# Tuning a nanobody against a DUF2262 domain

The nanobody covers a face of β-strands and adjoining loops on a DUF2262 domain-containing protein from Planctomycetia. This surface mixes hydrophobic patches with polar and acidic side chains. All structures and outcomes here are computed, and none has been confirmed by experiment.

Target sequence: MWPFNRSQSNKPVPKIQINDVQVVWQDVLNGHWELSYGEILYTLYDNPIFDVSLINELPIVSQWIADLRPQIEEEIKKQLEGWAEWTGDYDLVVVDVSNLIEKREVELSYAHENWADLGINLIVAEGKILSSETGD

Starting nanobody: ELQLVESGGGLVQAGGSLTVSCAASGRWFFVPEMGWSRQAPGKERELVAVIINGRRIRYADTVKGRFTISRDNAKNTLYLQMNSLKPEDTAMYYCAALVIKGEIRSYWGQGTQVTVSG

This is the structural model for those sequences.
Amino acid sequence: MWPFNRSQSNKPVPKIQINDVQVVWQDVLNGHWELSYGEILYTLYDNPIFDVSLINELPIVSQWIADLRPQIEEEIKKQLEGWAEWTGDYDLVVVDVSNLIEKREVELSYAHENWADLGINLIVAEGKILSSETGD
Amino acid sequence: ELQLVESGGGLVQAGGSLTVSCAASGRWFFVPEMGWSRQAPGKERELVAVIINGRRIRYADTVKGRFTISRDNAKNTLYLQMNSLKPEDTAMYYCAALVIKGEIRSYWGQGTQVTVSG
Repeated sequence: MWPFNRSQSNKPVPKIQINDVQVVWQDVLNGHWELSYGEILYTLYDNPIFDVSLINELPIVSQWIADLRPQIEEEIKKQLEGWAEWTGDYDLVVVDVSNLIEKREVELSYAHENWADLGINLIVAEGKILSSETGD
Repeated sequence: ELQLVESGGGLVQAGGSLTVSCAASGRWFFVPEMGWSRQAPGKERELVAVIINGRRIRYADTVKGRFTISRDNAKNTLYLQMNSLKPEDTAMYYCAALVIKGEIRSYWGQGTQVTVSG
């Protein structure tokens, strides 16, 4: 397979550790930041200049997700209806924090091997789920 | 394993139009980015167009207003409609996707050649 990521950017491609967060620039297509914190993968789009203050927000978002766990599970169960059996198993694949600073919203993407290619996306803010949709 | 196969390239006159296609097949979980890059002989690869999270679309400045990216979910096919083609658009056009399954992986097609004559 042809690698395309090595020559696209005129900017440095940093791989750094800030506190408990590993930060990587992924330069395959559009380019985006990947941030790893607490075994959760976060993505940041449309921000080629990385704002380090976002690092301090990831623990807060992680807590939003933890606090909403029952509501998230109920929404996943609802969205699976007619598509796959709810077994209680699900995986948080990625959290898109691109709208966190401006809107205080994140997008959670859930999948599981038992759901074939079905994914479930939730828009979440502090204390509530704003919307949900399925994709494949 | 995700497979990407491009088609629809060819020779076209400057000012003309062409659509290239990318058929996706196989098994995947989550695809946050899918799009087109191109590489002319002796030049570095450049982004042409991308769809992010199925909804946000970005174009390179050199193609804005002339190229349109779209996706047909029923056929699992990504399209790039290229209008007002210029000799500078001559390149190998590659379809690519980022897939998340525990980690982020990239998948690329073998490319389809677009040649714009003068």

Residues are numbered sequentially along each chain, without an antibody numbering scheme. Every mutation is in the nanobody, and each mutant is compared with the parent sequence, meaning the best design so far.

## Valine 50 to leucine

This mutant underperforms in silico and is set aside. In the parent sequence, Val50 of CDR2 rests against target Leu29 and Asn30. With leucine, the nanobody cannot be placed reliably on the target, which suggests that the site has little room for a longer side chain.

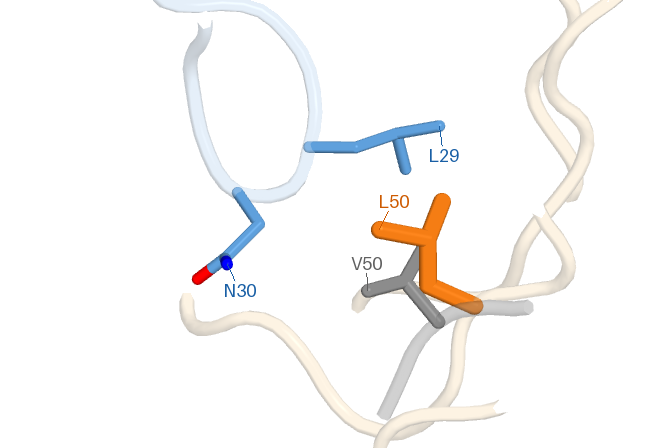
Valine 50 to leucine beside target Leu29 and Asn30, with the old side chain gray, the new one orange and target residues blue. Here and below, any dashes link polar atoms that lie close in one sampled model; some don't hold up in repeat predictions, and the text doesn't count them.

## Isoleucine 52 to threonine and asparagine 53 to aspartate

Predicted binding is about the same, so the parent sequence stays. In CDR2, Thr52 gives up isoleucine's packing against target Asn30 and Tyr45, while Asp53 loses a hydrogen bond to target Asp96 and approaches the like-charged target Glu107. The nanobody shifts, and its Glu33 loses hydrogen bonds. New contacts, including binder Phe30 with target Gly119 and Asn121, may compensate.

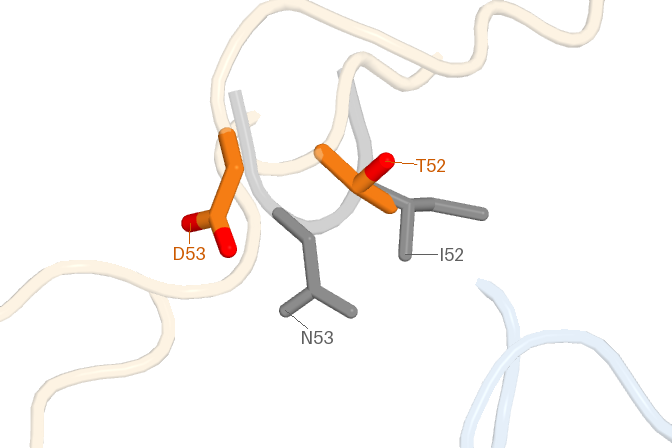
Isoleucine 52 to threonine and asparagine 53 to aspartate, with the parent laid onto the new pose and no target residue close enough to draw.

## Isoleucine 52 to histidine and arginine 55 to tyrosine

These CDR2 mutations make little difference in silico and are not kept. His52 retains contact with target Tyr45 and adds a hydrogen bond to target Asp96. Tyr55 only grazes target Asn99, whereas arginine forms salt bridges with target Glu107 and Glu133. Gains and losses plausibly cancel.

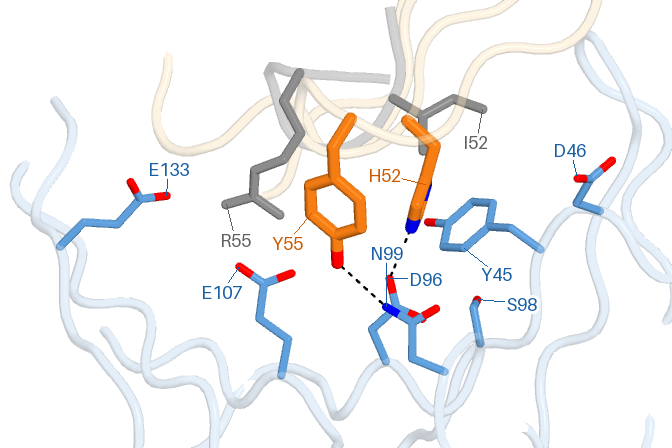
Isoleucine 52 to histidine and arginine 55 to tyrosine near target Tyr45, Asp96, Asn99, Glu107 and Glu133.

## Asparagine 53 to phenylalanine

The mutant is predicted to bind more tightly and becomes the parent sequence. This CDR2 position trades a hydrogen bond with target Asp96 for a faint contact with target Ser109. An aromatic ring may cover the strand surface better, but so light a contact does not explain the gain.

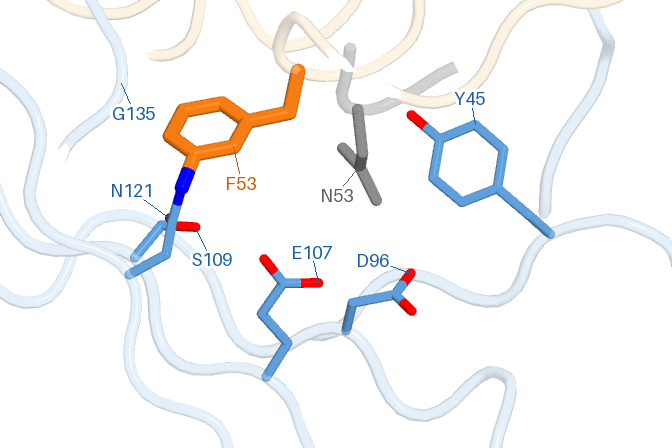
Asparagine 53 to phenylalanine near target Asp96, Ser109, Asn121 and Gly135.

## Leucine 98 to isoleucine and serine 106 to arginine

This pair underperforms by a wide margin in silico and is dropped. Both original CDR3 residues lie against target Val28, and the mutant yields no dependable model of the complex. A bulky, charged arginine or a β-branched isoleucine could fit this hydrophobic spot poorly, though their effects are not separated.

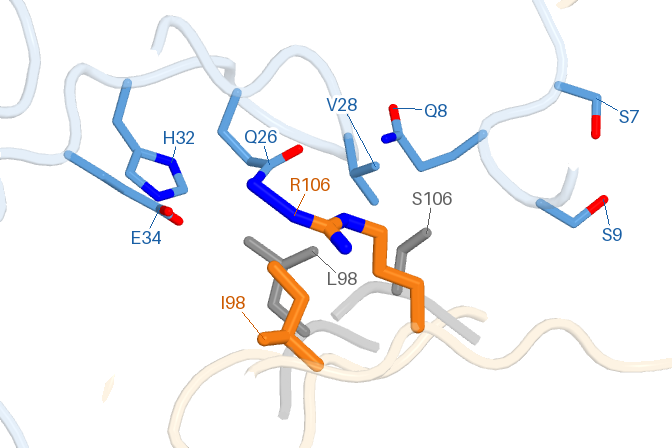
Leucine 98 to isoleucine and serine 106 to arginine around target Gln8, Gln26 and Val28.

## Leucine 98 to valine

Weaker binding is predicted, so leucine remains. Val98 still meets target Val28, but the nanobody moves and its Glu33 stops packing against target Tyr45. Leucine's length and shape may help hold CDR3 at a spacing that suits the rest of the interface.

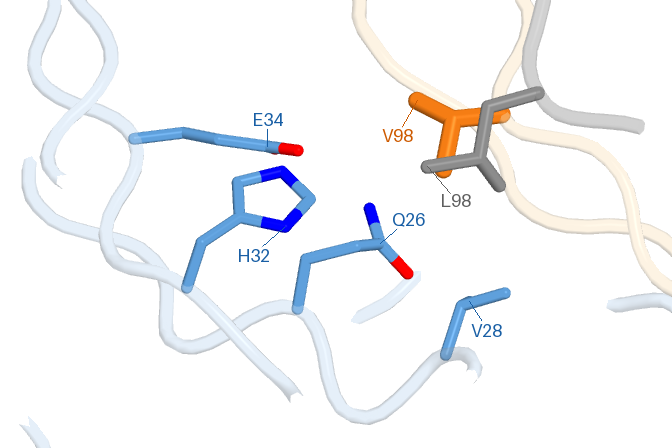
Leucine 98 to valine beside target Gln26, Val28, His32 and Glu34.

## Tryptophan 28 to histidine, arginine 56 to histidine and alanine 96 to tryptophan

The triple mutant is predicted to bind much more weakly and is discarded. In the parent sequence, Trp28 of CDR1 brushes target Asp117, Arg56 of CDR2 forms a salt bridge with target Asp96, and Ala96 of CDR3 sits against target Leu29. The mutant's placement is uncertain. Crowding by the large Trp96 is a plausible cause, but no mutation is tested alone.

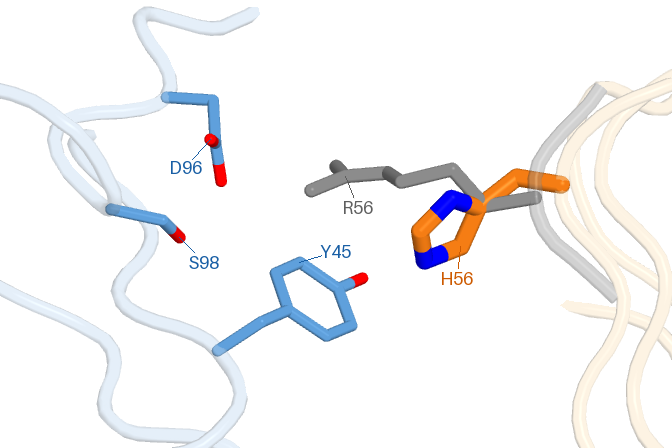
Arginine 56 to histidine near target Tyr45, Asp96 and Ser98, with the mutant laid onto the parent's pose.

## Glutamate 33 to asparagine

In silico, this mutant underperforms severely, and the parent sequence stands. Glu33 of CDR1 lies against target Leu29 and Tyr45 and hydrogen bonds to the target's His32, Tyr45 and Asn30 backbone. Asn33 keeps only the bond to target Tyr45. Asparagine is both neutral and shorter by a methylene group, so it may fail to reach the other partners.

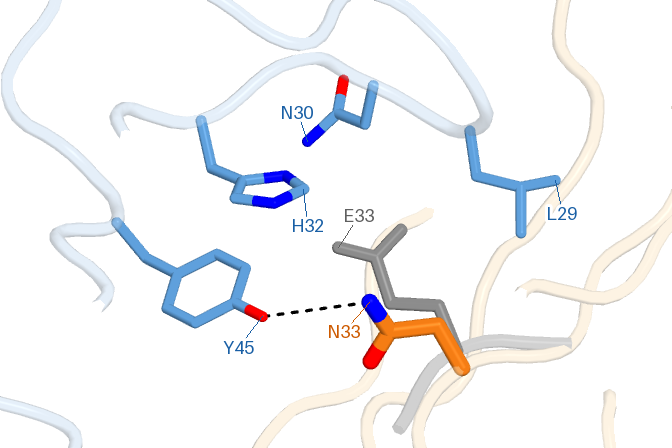
Glutamate 33 to asparagine among target Leu29, Asn30, His32 and Tyr45.

## Glutamate 33 to methionine, arginine 105 to tyrosine and serine 106 to threonine

Together these mutations weaken predicted binding, and none is kept. Met33 preserves packing against target Leu29 and Tyr45 but makes none of glutamate's hydrogen bonds, a likely cost. In CDR3, position 105 has no lasting target contact in either form. Thr106 still meets target Val28, although binder Trp108 no longer does.

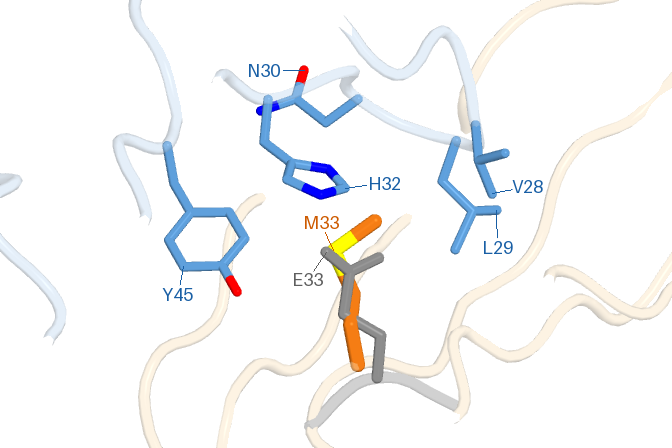
Glutamate 33 to methionine among target Leu29, Asn30, His32 and Tyr45.

## Proline 32 to leucine and serine 106 to alanine

The double mutant outperforms the parent sequence in silico and replaces it. In CDR1, Pro32 skims only target Tyr45, whereas Leu32 also lightly touches target His32, Thr43 and Val94. In CDR3, Ala106 keeps the contact with target Val28 while shedding a hydroxyl group. Elsewhere, binder Phe53 gains target Gly119 and binder Leu98 gains target Gln26, although binder Arg55 loses its salt bridge to target Glu107. Better nonpolar fit may explain the gain, with either mutation or both responsible.

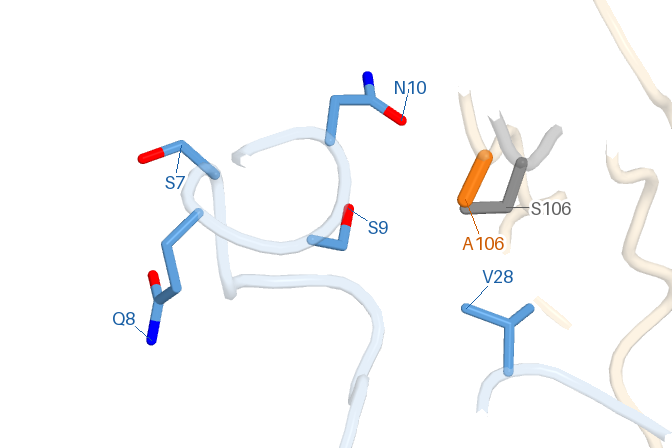
Serine 106 to alanine beside target Gln8 and Val28.

## Phenylalanine 29 to isoleucine

The mutant performs on a par with the parent sequence in silico and is not adopted. Phe29 of CDR1 contacts target Asp91, Val93, Ala111, His112 and Glu113, while Ile29 merely grazes target Ala111 and Ala116. Either that broad contact contributes little, or new ones, such as binder Phe30 with target Ser109, make up for it.

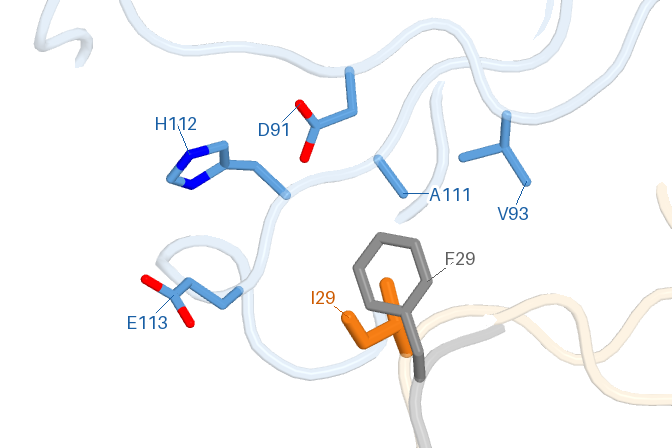
Phenylalanine 29 to isoleucine near target Asp91, Val93, Ala111, His112 and Glu113.

## Glutamate 33 to glutamine, arginine 56 to lysine and isoleucine 100 to valine

Tighter binding is predicted, and all three mutations enter the parent sequence. Gln33 keeps the hydrogen bonds to the target's His32 and Asn30 backbone. Considered with the asparagine and methionine mutants, this suggests that reach and hydrogen bonding matter more here than charge.

Lys56 loses arginine's salt bridges to target Asp96 and Glu107, but binder Arg55 now pairs with target Asp96 and lies against target Tyr45. Val100 of CDR3 keeps target Val93 and releases target Leu41 and Val94. The improvement cannot be assigned to any one mutation.

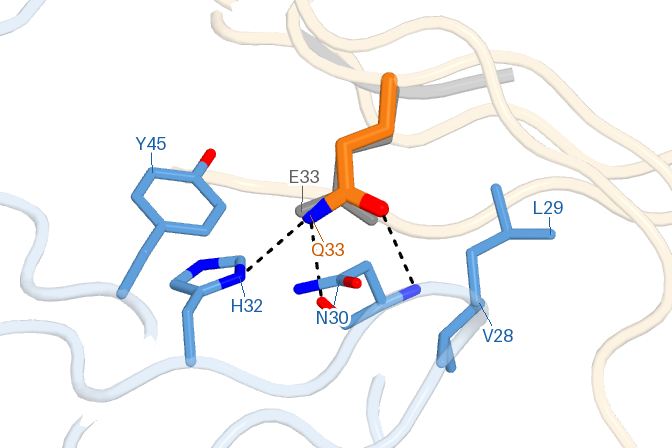
Glutamate 33 to glutamine among target Leu29, Asn30, His32 and Tyr45.

## Phenylalanine 30 to tyrosine, valine 31 to isoleucine and arginine 58 to lysine

This combination underperforms in silico and is left behind. Phe30 of CDR1 covers target Val93, Ser109 and Ala111; tyrosine adds a hydrogen bond to that serine but loses the alanine. Binder position 31 makes no persistent contact either way. In CDR2, Lys58 retains the salt bridge to target Asp46 but lacks arginine's hydrogen bond to target Asn30. Either loss could matter.

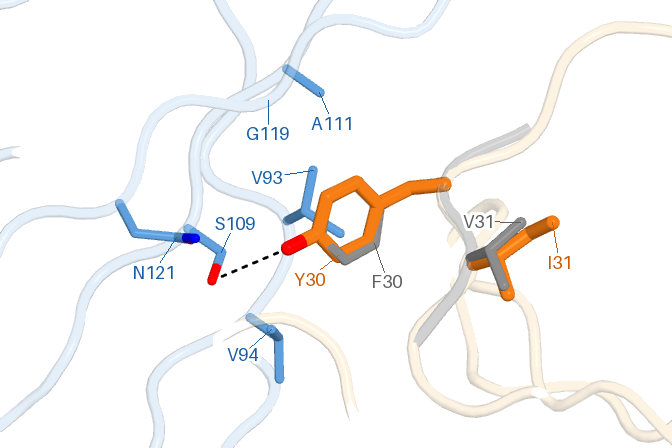
Phenylalanine 30 to tyrosine and valine 31 to isoleucine, with target Val93, Ser109 and Ala111.

## Phenylalanine 30 to tyrosine

The single mutant is predicted to bind more weakly, so phenylalanine stays. Tyr30 hydrogen bonds to target Asp91 and keeps target Val93 and Ala111, but leaves target Ser109. Binder Arg55 also loses target Tyr45. The new bond apparently does not repay the cost of fitting a hydroxyl group into this largely nonpolar patch.

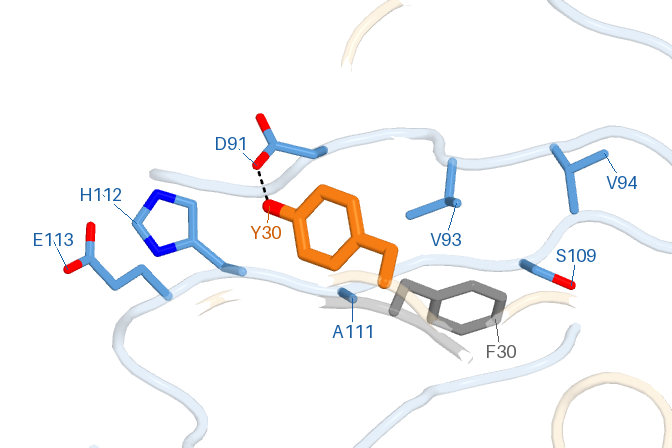
Phenylalanine 30 to tyrosine near target Asp91, Val93, Ser109 and Ala111.

## Arginine 27 to tyrosine and phenylalanine 30 to leucine

With these CDR1 mutations the nanobody underperforms in silico, and neither is retained. Tyr27 loses arginine's marginal contact with target Glu113. Leu30 reaches target Val93 but misses target Ser109 and Ala111, suggesting that the breadth of the ring matters as well as its hydrophobicity.

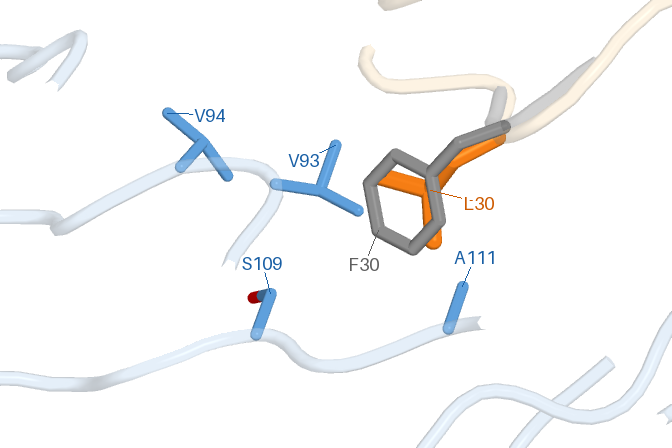
Phenylalanine 30 to leucine near target Val93, Val94, Ser109 and Ala111.

## Phenylalanine 30 to tyrosine, methionine 34 to isoleucine and arginine 58 to lysine

Predicted binding weakens, leaving the parent sequence unchanged. Tyr30 again bonds to target Asp91 and leaves target Ser109, and Lys58 again lacks the hydrogen bond to target Asn30. Position 34 of CDR1 only brushes target Leu29 in either form. The nanobody shifts, parting its Phe53 from target Gly135 and its Arg55 from target Tyr45. Since Tyr30 is unfavorable alone, it may account for the decline.

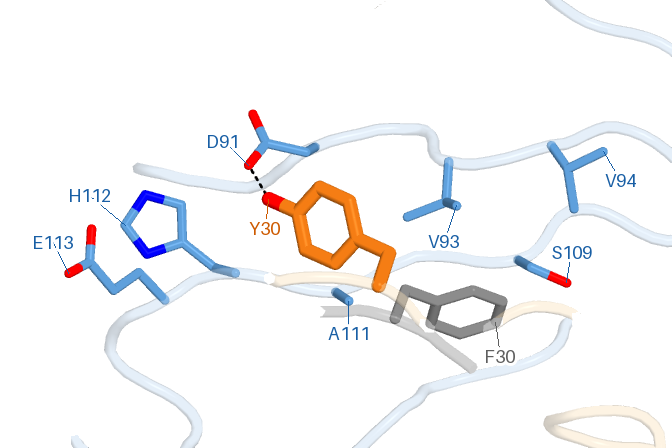
Phenylalanine 30 to tyrosine near target Asp91, Val93, Ala111 and His112.

## Leucine 32 to aspartate and tyrosine 107 to phenylalanine

This mutant is predicted to bind far more weakly and is not kept. Asp32 gains a hydrogen bond to target Tyr45 but brings a charge to where leucine skims target His32, Thr43, Tyr45 and Val94. Binder Arg58 also loses its bond to target Asn30. Because position 107 of CDR3 has no stable contact in either form, the likelier cause is the cost of stripping water from aspartate near an already acidic surface.

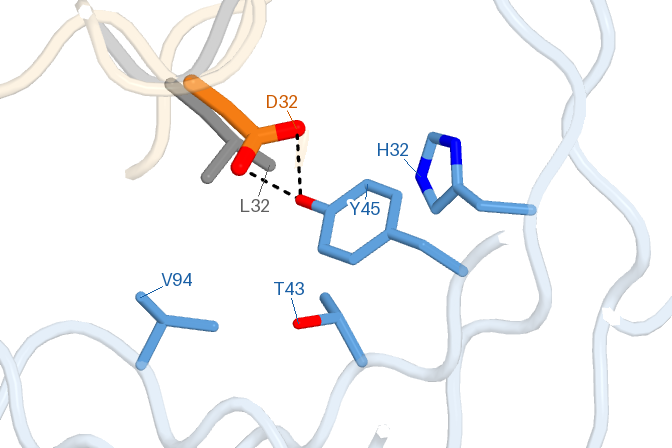
Leucine 32 to aspartate among target His32, Thr43, Tyr45 and Val94.

## The resulting nanobody and what the target wants

The best design carries proline 32 to leucine, glutamate 33 to glutamine, asparagine 53 to phenylalanine, arginine 56 to lysine, isoleucine 100 to valine and serine 106 to alanine. It far outperforms the starting nanobody in silico, and its interface is modelled with confidence.

Final nanobody: ELQLVESGGGLVQAGGSLTVSCAASGRWFFVLQMGWSRQAPGKERELVAVIIFGRKIRYADTVKGRFTISRDNAKNTLYLQMNSLKPEDTAMYYCAALVVKGEIRAYWGQGTQVTVSG

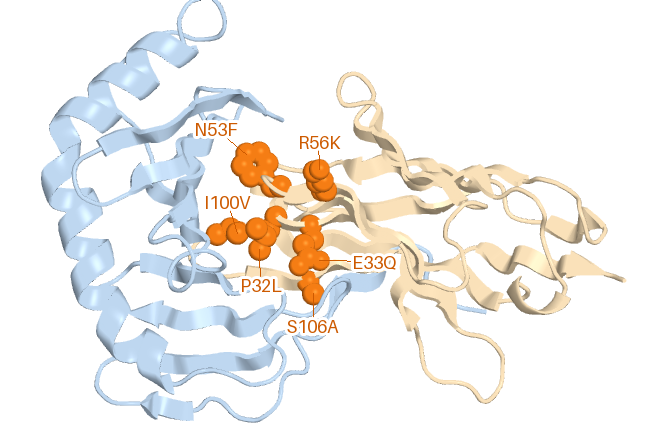
The final complex, with the target pale blue, the nanobody pale orange and side chains that differ from the start as orange spheres.

The predictions favor closely fitted nonpolar side chains around target Val28 and Leu29, supplied by binder Leu47, Val50, Ala96, Leu98, Ala106 and Trp108. On the strands, they favor binder Phe30 over target Val93, Ser109 and Ala111, and binder Phe53 over target Ser109, Gly119, Asn121 and Gly135, with binder Val100 and Ile104 adding further packing.

Among polar contacts, they favor a side chain at binder position 33 long enough to hydrogen bond with the target's His32 and Asn30 backbone. Binder Arg55 and Arg58 both pair with target Asp46, and the former also reaches target Asp96.

The predictions argue against tyrosine at binder position 30, asparagine at 33, leucine at 50 and valine at 98, each tested alone. Less certainly, since they come from combined mutations, they disfavor leucine at 30, aspartate at 32, methionine at 33 and bulky residues at 96 or 106.